Interviewer: A phenylalanine on a target loop lies against several of the binder's side chains. The target is the formate dehydrogenase F4B subunit from Rhodobacterales: MSLAAQNQEDRLLSLASDLVDRTPEPPSFLGAGIMAAAALDLAHDSRSFARKLEIAHALVLRECVTLAEDLGLIEIDDRQDRSQRLFFRLSDLGRSRVSACVTG

The binder is a nanobody, numbered sequentially like the target: EVQLVESGGGLVQAGGSLRLSCVASGISISNNFMAWYRQPPGNERDWVATIYRDITLYADSVKGRFTVSRDNAKNTLYLQMNSLEPEDTATYYCWDVSTDIWGQGTLVTVSS

Structure prediction before any mutation:
């Protein structure tokens, strides 16, 4: 793994920790990781995220649905039926939560 | 069968220390995304610490007092807890995020 890729993972996980620790009604650490990946432009779909962190794709899919439908922290832009891949971006609320962590 | 089994909980006075263990079987955890959570009595589970490869992260409430580590040869995740406070009283759970397996928990009670 290159130093640049290691730095990106470090930044992703650091932002995820801030999101889970410092926001009201926080997502799980996995959900915070998905939000952080979107915020840092490191992943925009469930399968790319799952591969990057070596996490089961089914878990990432379930967490994306929770983030979008239960928490309103992401929006799902597209869902491919065959691969079950979800494309996601931060919602306005999700961007607000990220902004609060980085301005802190 | 994949299992995570926590141990090392117990009753300790404030200011004391405990080391929790999470022994994995059926899977190697050496590079897995692992986390510690805790559930105080009557409350929801709270994130405590995360380890992924060489990266460790801690909740602000435990930073400087708790250390997460793993021993690959023993396939075991540890949480060293120092300077314990009554607010640290909780059931502590180990979570393998990579496979979505949780342990059963170990109770830590910190008395004043």
């Amino acid at each position: 793994m290159s130093l640049a890729a290691q730095n990106q993972e470090d930044r992703l996980l650091s932002l995820a920790s801030d999101l889970v620790d410092r926001t009201p009604e926080p997502p799980s650490f996995l959900g915070a990781g998905i939000m952080a990946a979107a915020a840092l432009d490191l992943a925009h779909d469930s399968r790319s995220f799952a591969r990057k962190l070596e996490i089961a794709h089914a878990l990432v899919l379930r967490e994306c649905v929770t983030l979008a439908e239960d928490l309103g922290l992401i929006e799902i832009d597209d869902r491919q039926d065959r691969s079950q891949r979800l494309f996601f971006r931060l919602s306005d609320l999700g961007r607000s939560r990220v902004s609060a962590c980085v301005t802190g | 069968e994949v299992q995570l089994v926590e141990s090392g909980g117990g009753l300790v006075q404030a200011g004391g220390s405990l080391r929790l263990s999470c022994v994995a079987s059926g899977i190697s955890i050496s590079n897995n995304f692992m986390a510690w959570y805790r559930q105080p009595p009557g409350n929801e589970r709270d994130w405590v610490a995360t380890i992924y490869r060489d990266i460790t992260l801690y909740a602000d409430s435990v930073k400087g007092r708790f250390t997460v580590s793993r021993d690959n040869a023993k396939n075991t995740l540890y949480l060293q807890m120092n300077s314990l406070e009554p607010e640290d009283t909780a059931t502590y759970y180990c979570w393998d995020v990579s496979t979505d397996i949780w342990g059963q928990g170990t109770l830590v009670t910190v008395s004043s």

What surrounds that residue?

Designer: Target Phe29 meets binder Phe33, Trp47 and Thr50, and its backbone hydrogen-bonds to binder Tyr37. All structures and outcomes here are predictions from modelled interfaces, not measurements.

Interviewer: What happens with isoleucine 55 to asparagine plus valine 97 to leucine?

Designer: In CDR2, Ile55 rests on target Glu9, Asp10 and Leu13; in CDR3, Val97 touches target Leu30. The mutant ranks far worse, with no reliable pose. Either mutation could be responsible.

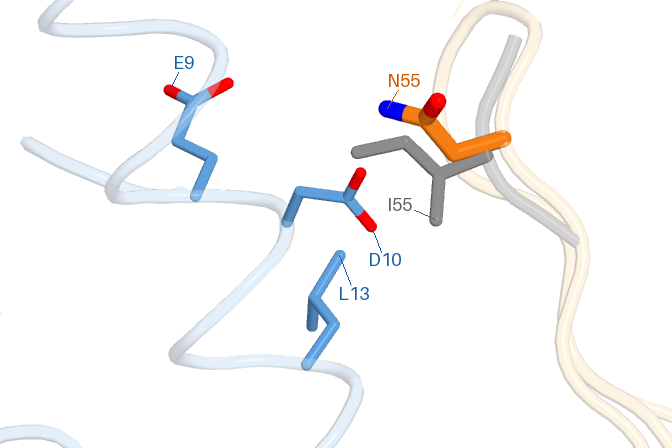
Isoleucine 55 to asparagine, overlaid on the parent pose near target Glu9, Asp10 and Leu13, with the old side chain gray, the new orange and the target blue. Here and below, any dashes link polar atoms that lie close in one sampled model; the text counts only contacts that most of the models share.

Interviewer: And arginine 53 to tyrosine?

Designer: This CDR2 arginine touches target Met1 and forms salt bridges with Glu9 and Glu54. Tyrosine ranks much worse and cannot be docked confidently, probably because those carboxylates lose a positive partner.

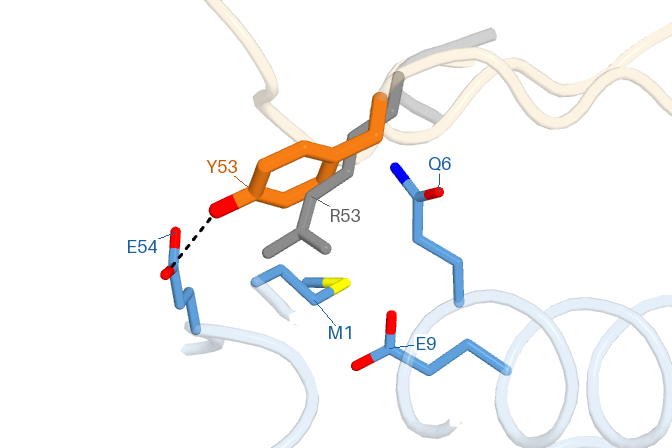
Arginine 53 to tyrosine, near target Met1, Glu9 and Glu54.

Interviewer: Serine 98 to alanine?

Designer: Ser98, in CDR3, only grazes target Ile55, Ala56 and Leu59. The mutant ranks far worse, its placement uncertain. The contacts don't explain this; perhaps the hydroxyl helps shape the loop.

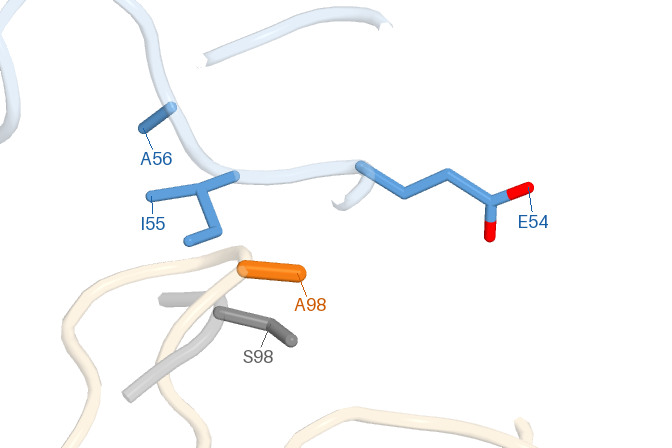
Serine 98 to alanine, near target Glu54, Ile55 and Ala56.

Interviewer: How about aspartate 100 to tyrosine?

Designer: Asp100, also in CDR3, lies against target Leu59 and pairs with Arg62. Tyrosine ranks much worse. No dependable pose emerges, plausibly because the salt bridge is gone.

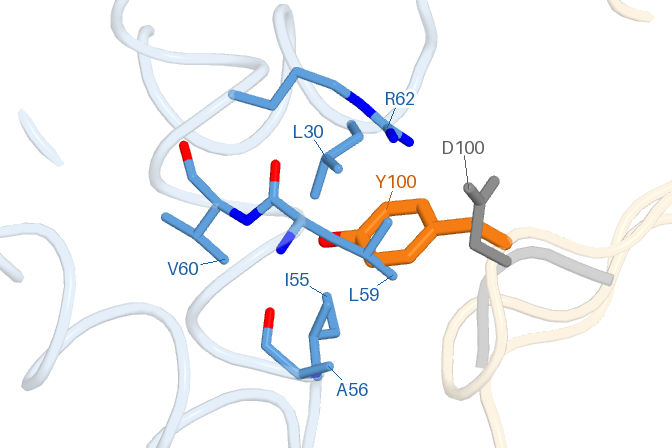
Aspartate 100 to tyrosine, overlaid on the parent pose near target Leu59 and Arg62.

Interviewer: And that mutation with phenylalanine 33 to lysine?

Designer: Alongside Asp100's Arg62 pairing, this alters a CDR1 ring nestled among target Leu13, Phe29 and Ile55. The pair ranks far worse, without a trustworthy pose. Tyr100 does that alone, so the lysine's effect is unknown.

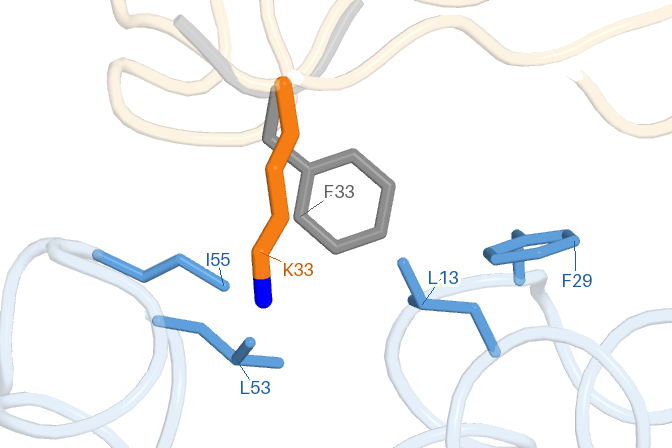
Phenylalanine 33 to lysine, overlaid on the parent pose near target Leu13, Phe29 and Ile55.

Interviewer: What about arginine 53 to threonine?

Designer: Arg53 bridges target Glu9 and Glu54. With threonine the mutant ranks much worse and finds no convincing pose. Neither a large nor a small neutral residue substitutes, suggesting that the charge matters.

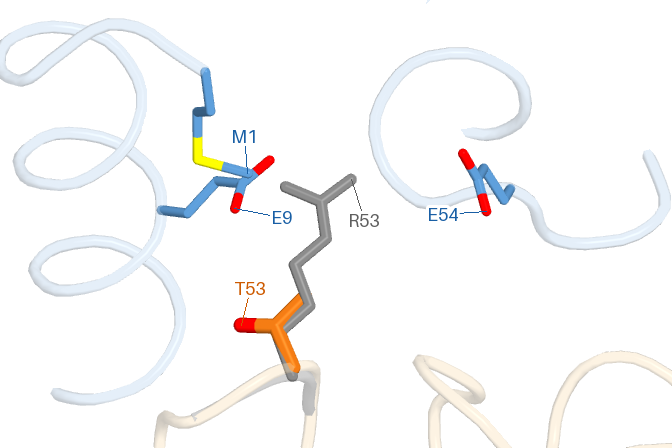
Arginine 53 to threonine, near target Met1, Glu9 and Glu54.

Interviewer: Leucine 57 to valine?

Designer: Leu57, in CDR2, lies along a target helix at Leu13, Ser14 and Ser17. Valine ranks better, and this mutant becomes the parent sequence. It trades Ser14 for Phe29, while binder Tyr52 gains contact with target Glu9. The shorter branch may let the loop sit more snugly.

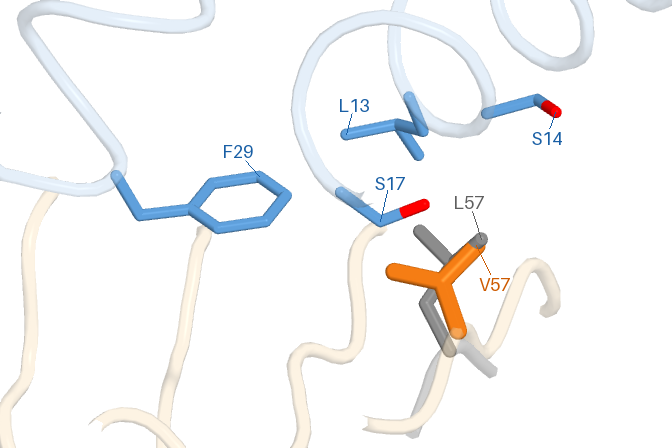
Leucine 57 to valine, near target Leu13, Ser14, Ser17 and Phe29.

Interviewer: Tyrosine 52 to lysine?

Designer: That CDR2 tyrosine touches target Glu9, Leu13 and Leu53, hydrogen-bonding to Leu53's backbone. The mutant ranks better, so lysine is carried forward. It keeps both leucine contacts and forms salt bridges with Glu9 and Glu54. A greasy stem with a positive tip seems to suit leucines flanked by acids.

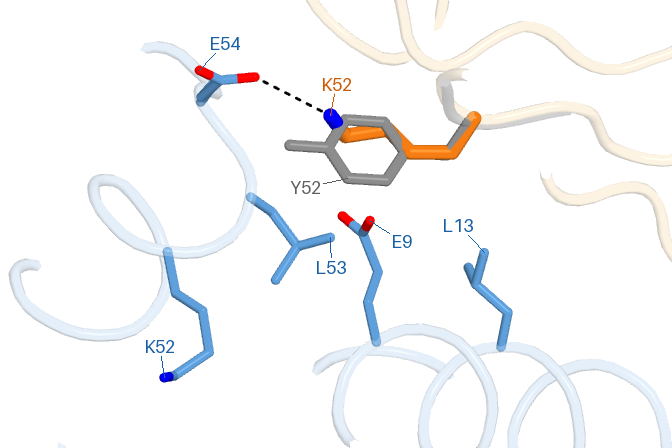
Tyrosine 52 to lysine, near target Glu9, Leu13, Leu53 and Glu54.

Interviewer: What does serine 98 to tyrosine do alongside aspartate 100 to tyrosine?

Designer: Ser98 skims target Glu54, Ile55, Ala56 and Leu59, and Asp100 pairs with Arg62. This mutant ranks far worse. Tyr98 only brushes Leu59; Tyr100 touches Leu30 and Leu59 and hydrogen-bonds to Glu63. That apparently cannot offset losing the salt bridge, binder Tyr37's hydrogen bond and Val97's contact with target Leu30.

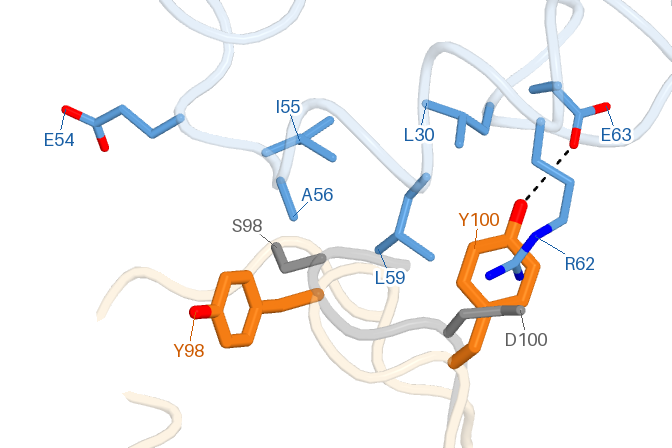
Serine 98 to tyrosine and aspartate 100 to tyrosine, near target Leu30, Leu59, Arg62 and Glu63.

Interviewer: Threonine 50 to aspartate?

Designer: Thr50, in CDR2, sits against target Phe29. Aspartate ranks much worse. It still touches the ring, but the binder shifts, and Tyr37 loses its hydrogen bond. Burying a carboxylate beside an aromatic ring is probably costly.

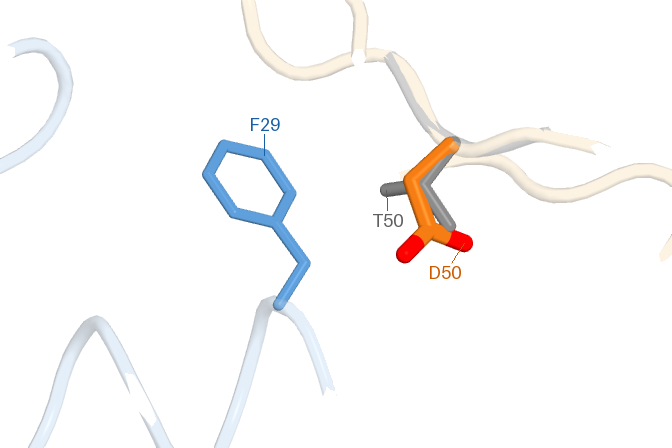
Threonine 50 to aspartate near target Phe29, with the parent overlaid on the new pose.

Interviewer: Phenylalanine 33 to leucine with isoleucine 55 to threonine?

Designer: Phe33 contacts target Leu13, Phe29 and Ile55, while binder Ile55 contacts target Glu9, Asp10 and Leu13. Together the mutations rank better, and both join the parent sequence. Leu33 keeps only Phe29. Thr55 touches Asp10 and Leu13 and hydrogen-bonds to Asp10, while binder Lys52 loses its Glu9 salt bridge and Leu13 contact. The new hydrogen bond may help, but neither mutation can be credited alone.

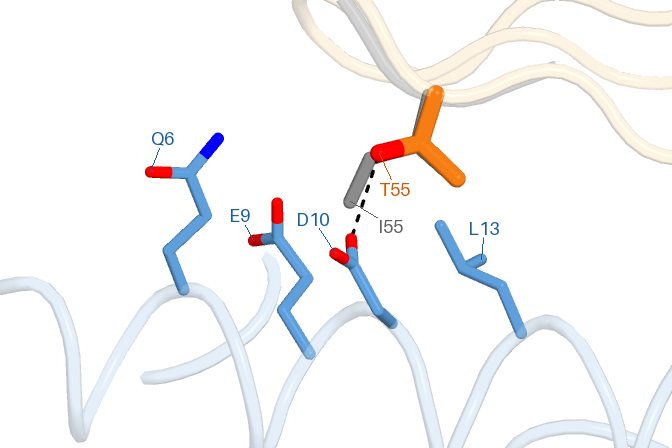
Isoleucine 55 to threonine, near target Glu9, Asp10 and Leu13.

Interviewer: Threonine 50 to serine plus alanine 59 to valine?

Designer: Thr50 meets target Phe29, and Ala59, in CDR2, hardly reaches target Asp21. The ranking is about level, so the parent sequence stays. Ser50 retains Phe29, and Val59 gains contact with Asp21 as binder Trp47 loses it, possibly an even exchange.

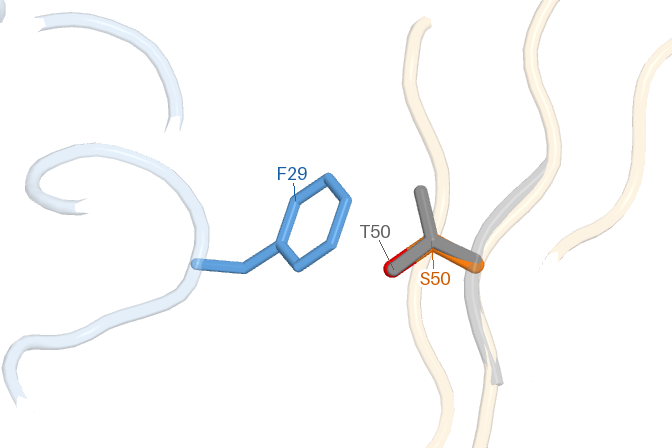
Threonine 50 to serine, near target Phe29.

Interviewer: Valine 57 to lysine?

Designer: Val57 touches target Leu13, Ser17 and Phe29. Lysine ranks about the same and isn't kept. It lies along the helix, hydrogen-bonds to Ser14 and forms a salt bridge with Asp10, but leaves Phe29, and binder Thr55 loses Asp10. Gains and losses seem to cancel.

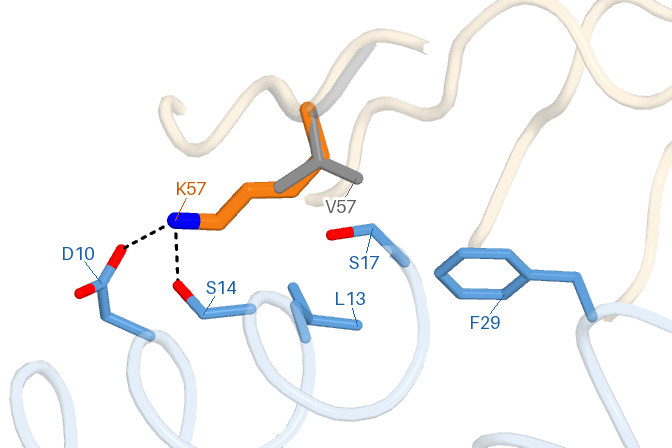
Valine 57 to lysine, near target Asp10, Leu13, Ser14, Ser17 and Phe29.

Interviewer: And alanine 59 to lysine?

Designer: Ala59 is at the fringe of target Asp21. The ranking scarcely moves, and alanine stays. Lysine does form a salt bridge with Asp21, but the pairing may be too exposed to water to add much.

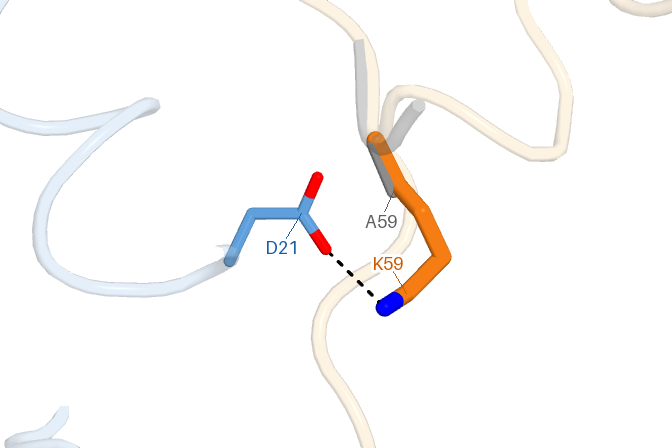
Alanine 59 to lysine, near target Asp21.

Interviewer: Lysine 52 to threonine?

Designer: Lys52 touches target Glu9 and Leu53 and pairs with Glu54. The mutant ranks far worse. Threonine reaches only Leu13, and binder Arg53, Thr55 and Val97 also shed contacts. It probably lacks both the reach and the charge for this spot.

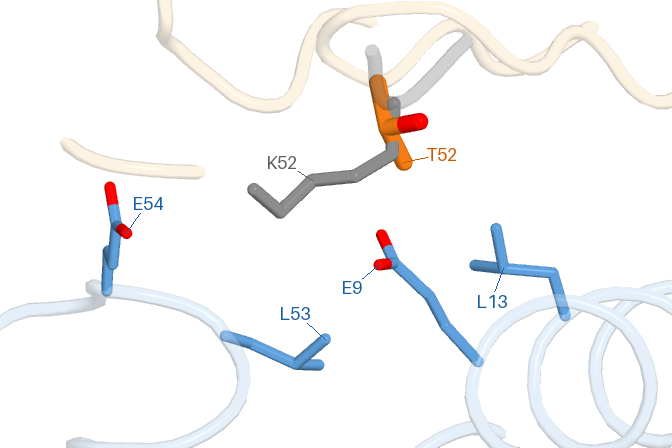
Lysine 52 to threonine, near target Glu9, Leu13, Leu53 and Glu54.

Interviewer: Valine 97 to threonine with aspartate 100 to tryptophan?

Designer: Val97 rests on target Leu30, and Asp100 meets Leu59 and Arg62. The combination ranks much worse, with no credible pose. Losing the salt bridge could suffice, so threonine's share is unclear.

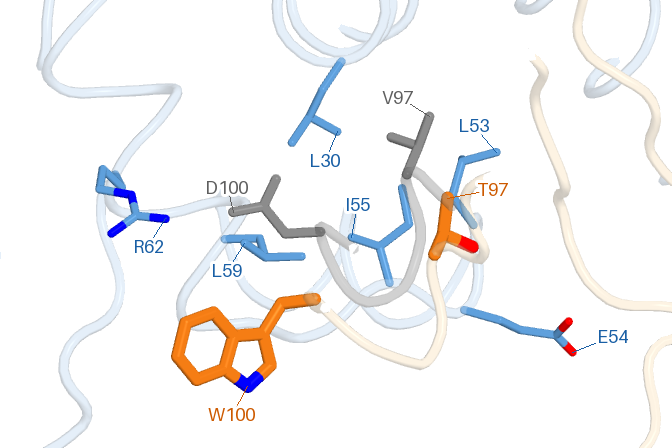
Valine 97 to threonine and aspartate 100 to tryptophan, near target Leu30, Leu59 and Arg62.

Interviewer: Aspartate 100 to isoleucine?

Designer: Asp100 touches target Leu59 while pairing with Arg62. Isoleucine ranks far worse and cannot be placed reliably. Hydrophobic bulk beside Leu59 appears to be no substitute for the charge.

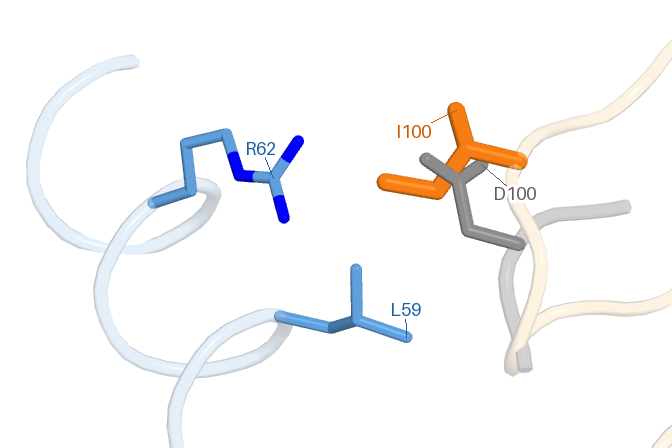
Aspartate 100 to isoleucine, near target Leu59 and Arg62.

Interviewer: Which design comes out on top?

Designer: The one with Leu33, Lys52, Thr55 and Val57. It ranks far better than the start, and its predicted interface is confident: EVQLVESGGGLVQAGGSLRLSCVASGISISNNLMAWYRQPPGNERDWVATIKRDTTVYADSVKGRFTVSRDNAKNTLYLQMNSLEPEDTATYYCWDVSTDIWGQGTLVTVSS

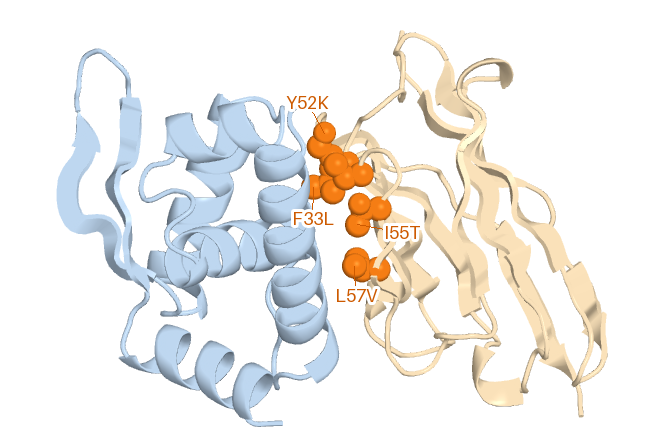
The final complex, with the target pale blue, the binder pale orange and the changed side chains as orange spheres.

Interviewer: So what does this target want from a binder?

Designer: The predictions favor uncharged packing around target Phe29, supplied by binder Leu33, Trp47, Thr50 and Val57, with Tyr37 bonding to its backbone and Val97 covering neighboring Leu30. Around that core they favor complementary charges: long, positive Lys52 and Arg53 at target Glu9 and Glu54, and Asp100 at target Arg62. Binder Asp60 also pairs with target Arg22, though it goes untested, as do Tyr37 and Trp47.

Threonine at binder position 55, with Leu33, appears to suit target Asp10. Lysine at 57 or 59 is tolerated, but its extra salt bridge brings no predicted gain. The predictions argue against aspartate at 50, a short neutral residue at 52, removing the charge at 53 or 100, and replacing Ser98, slight as its contacts look.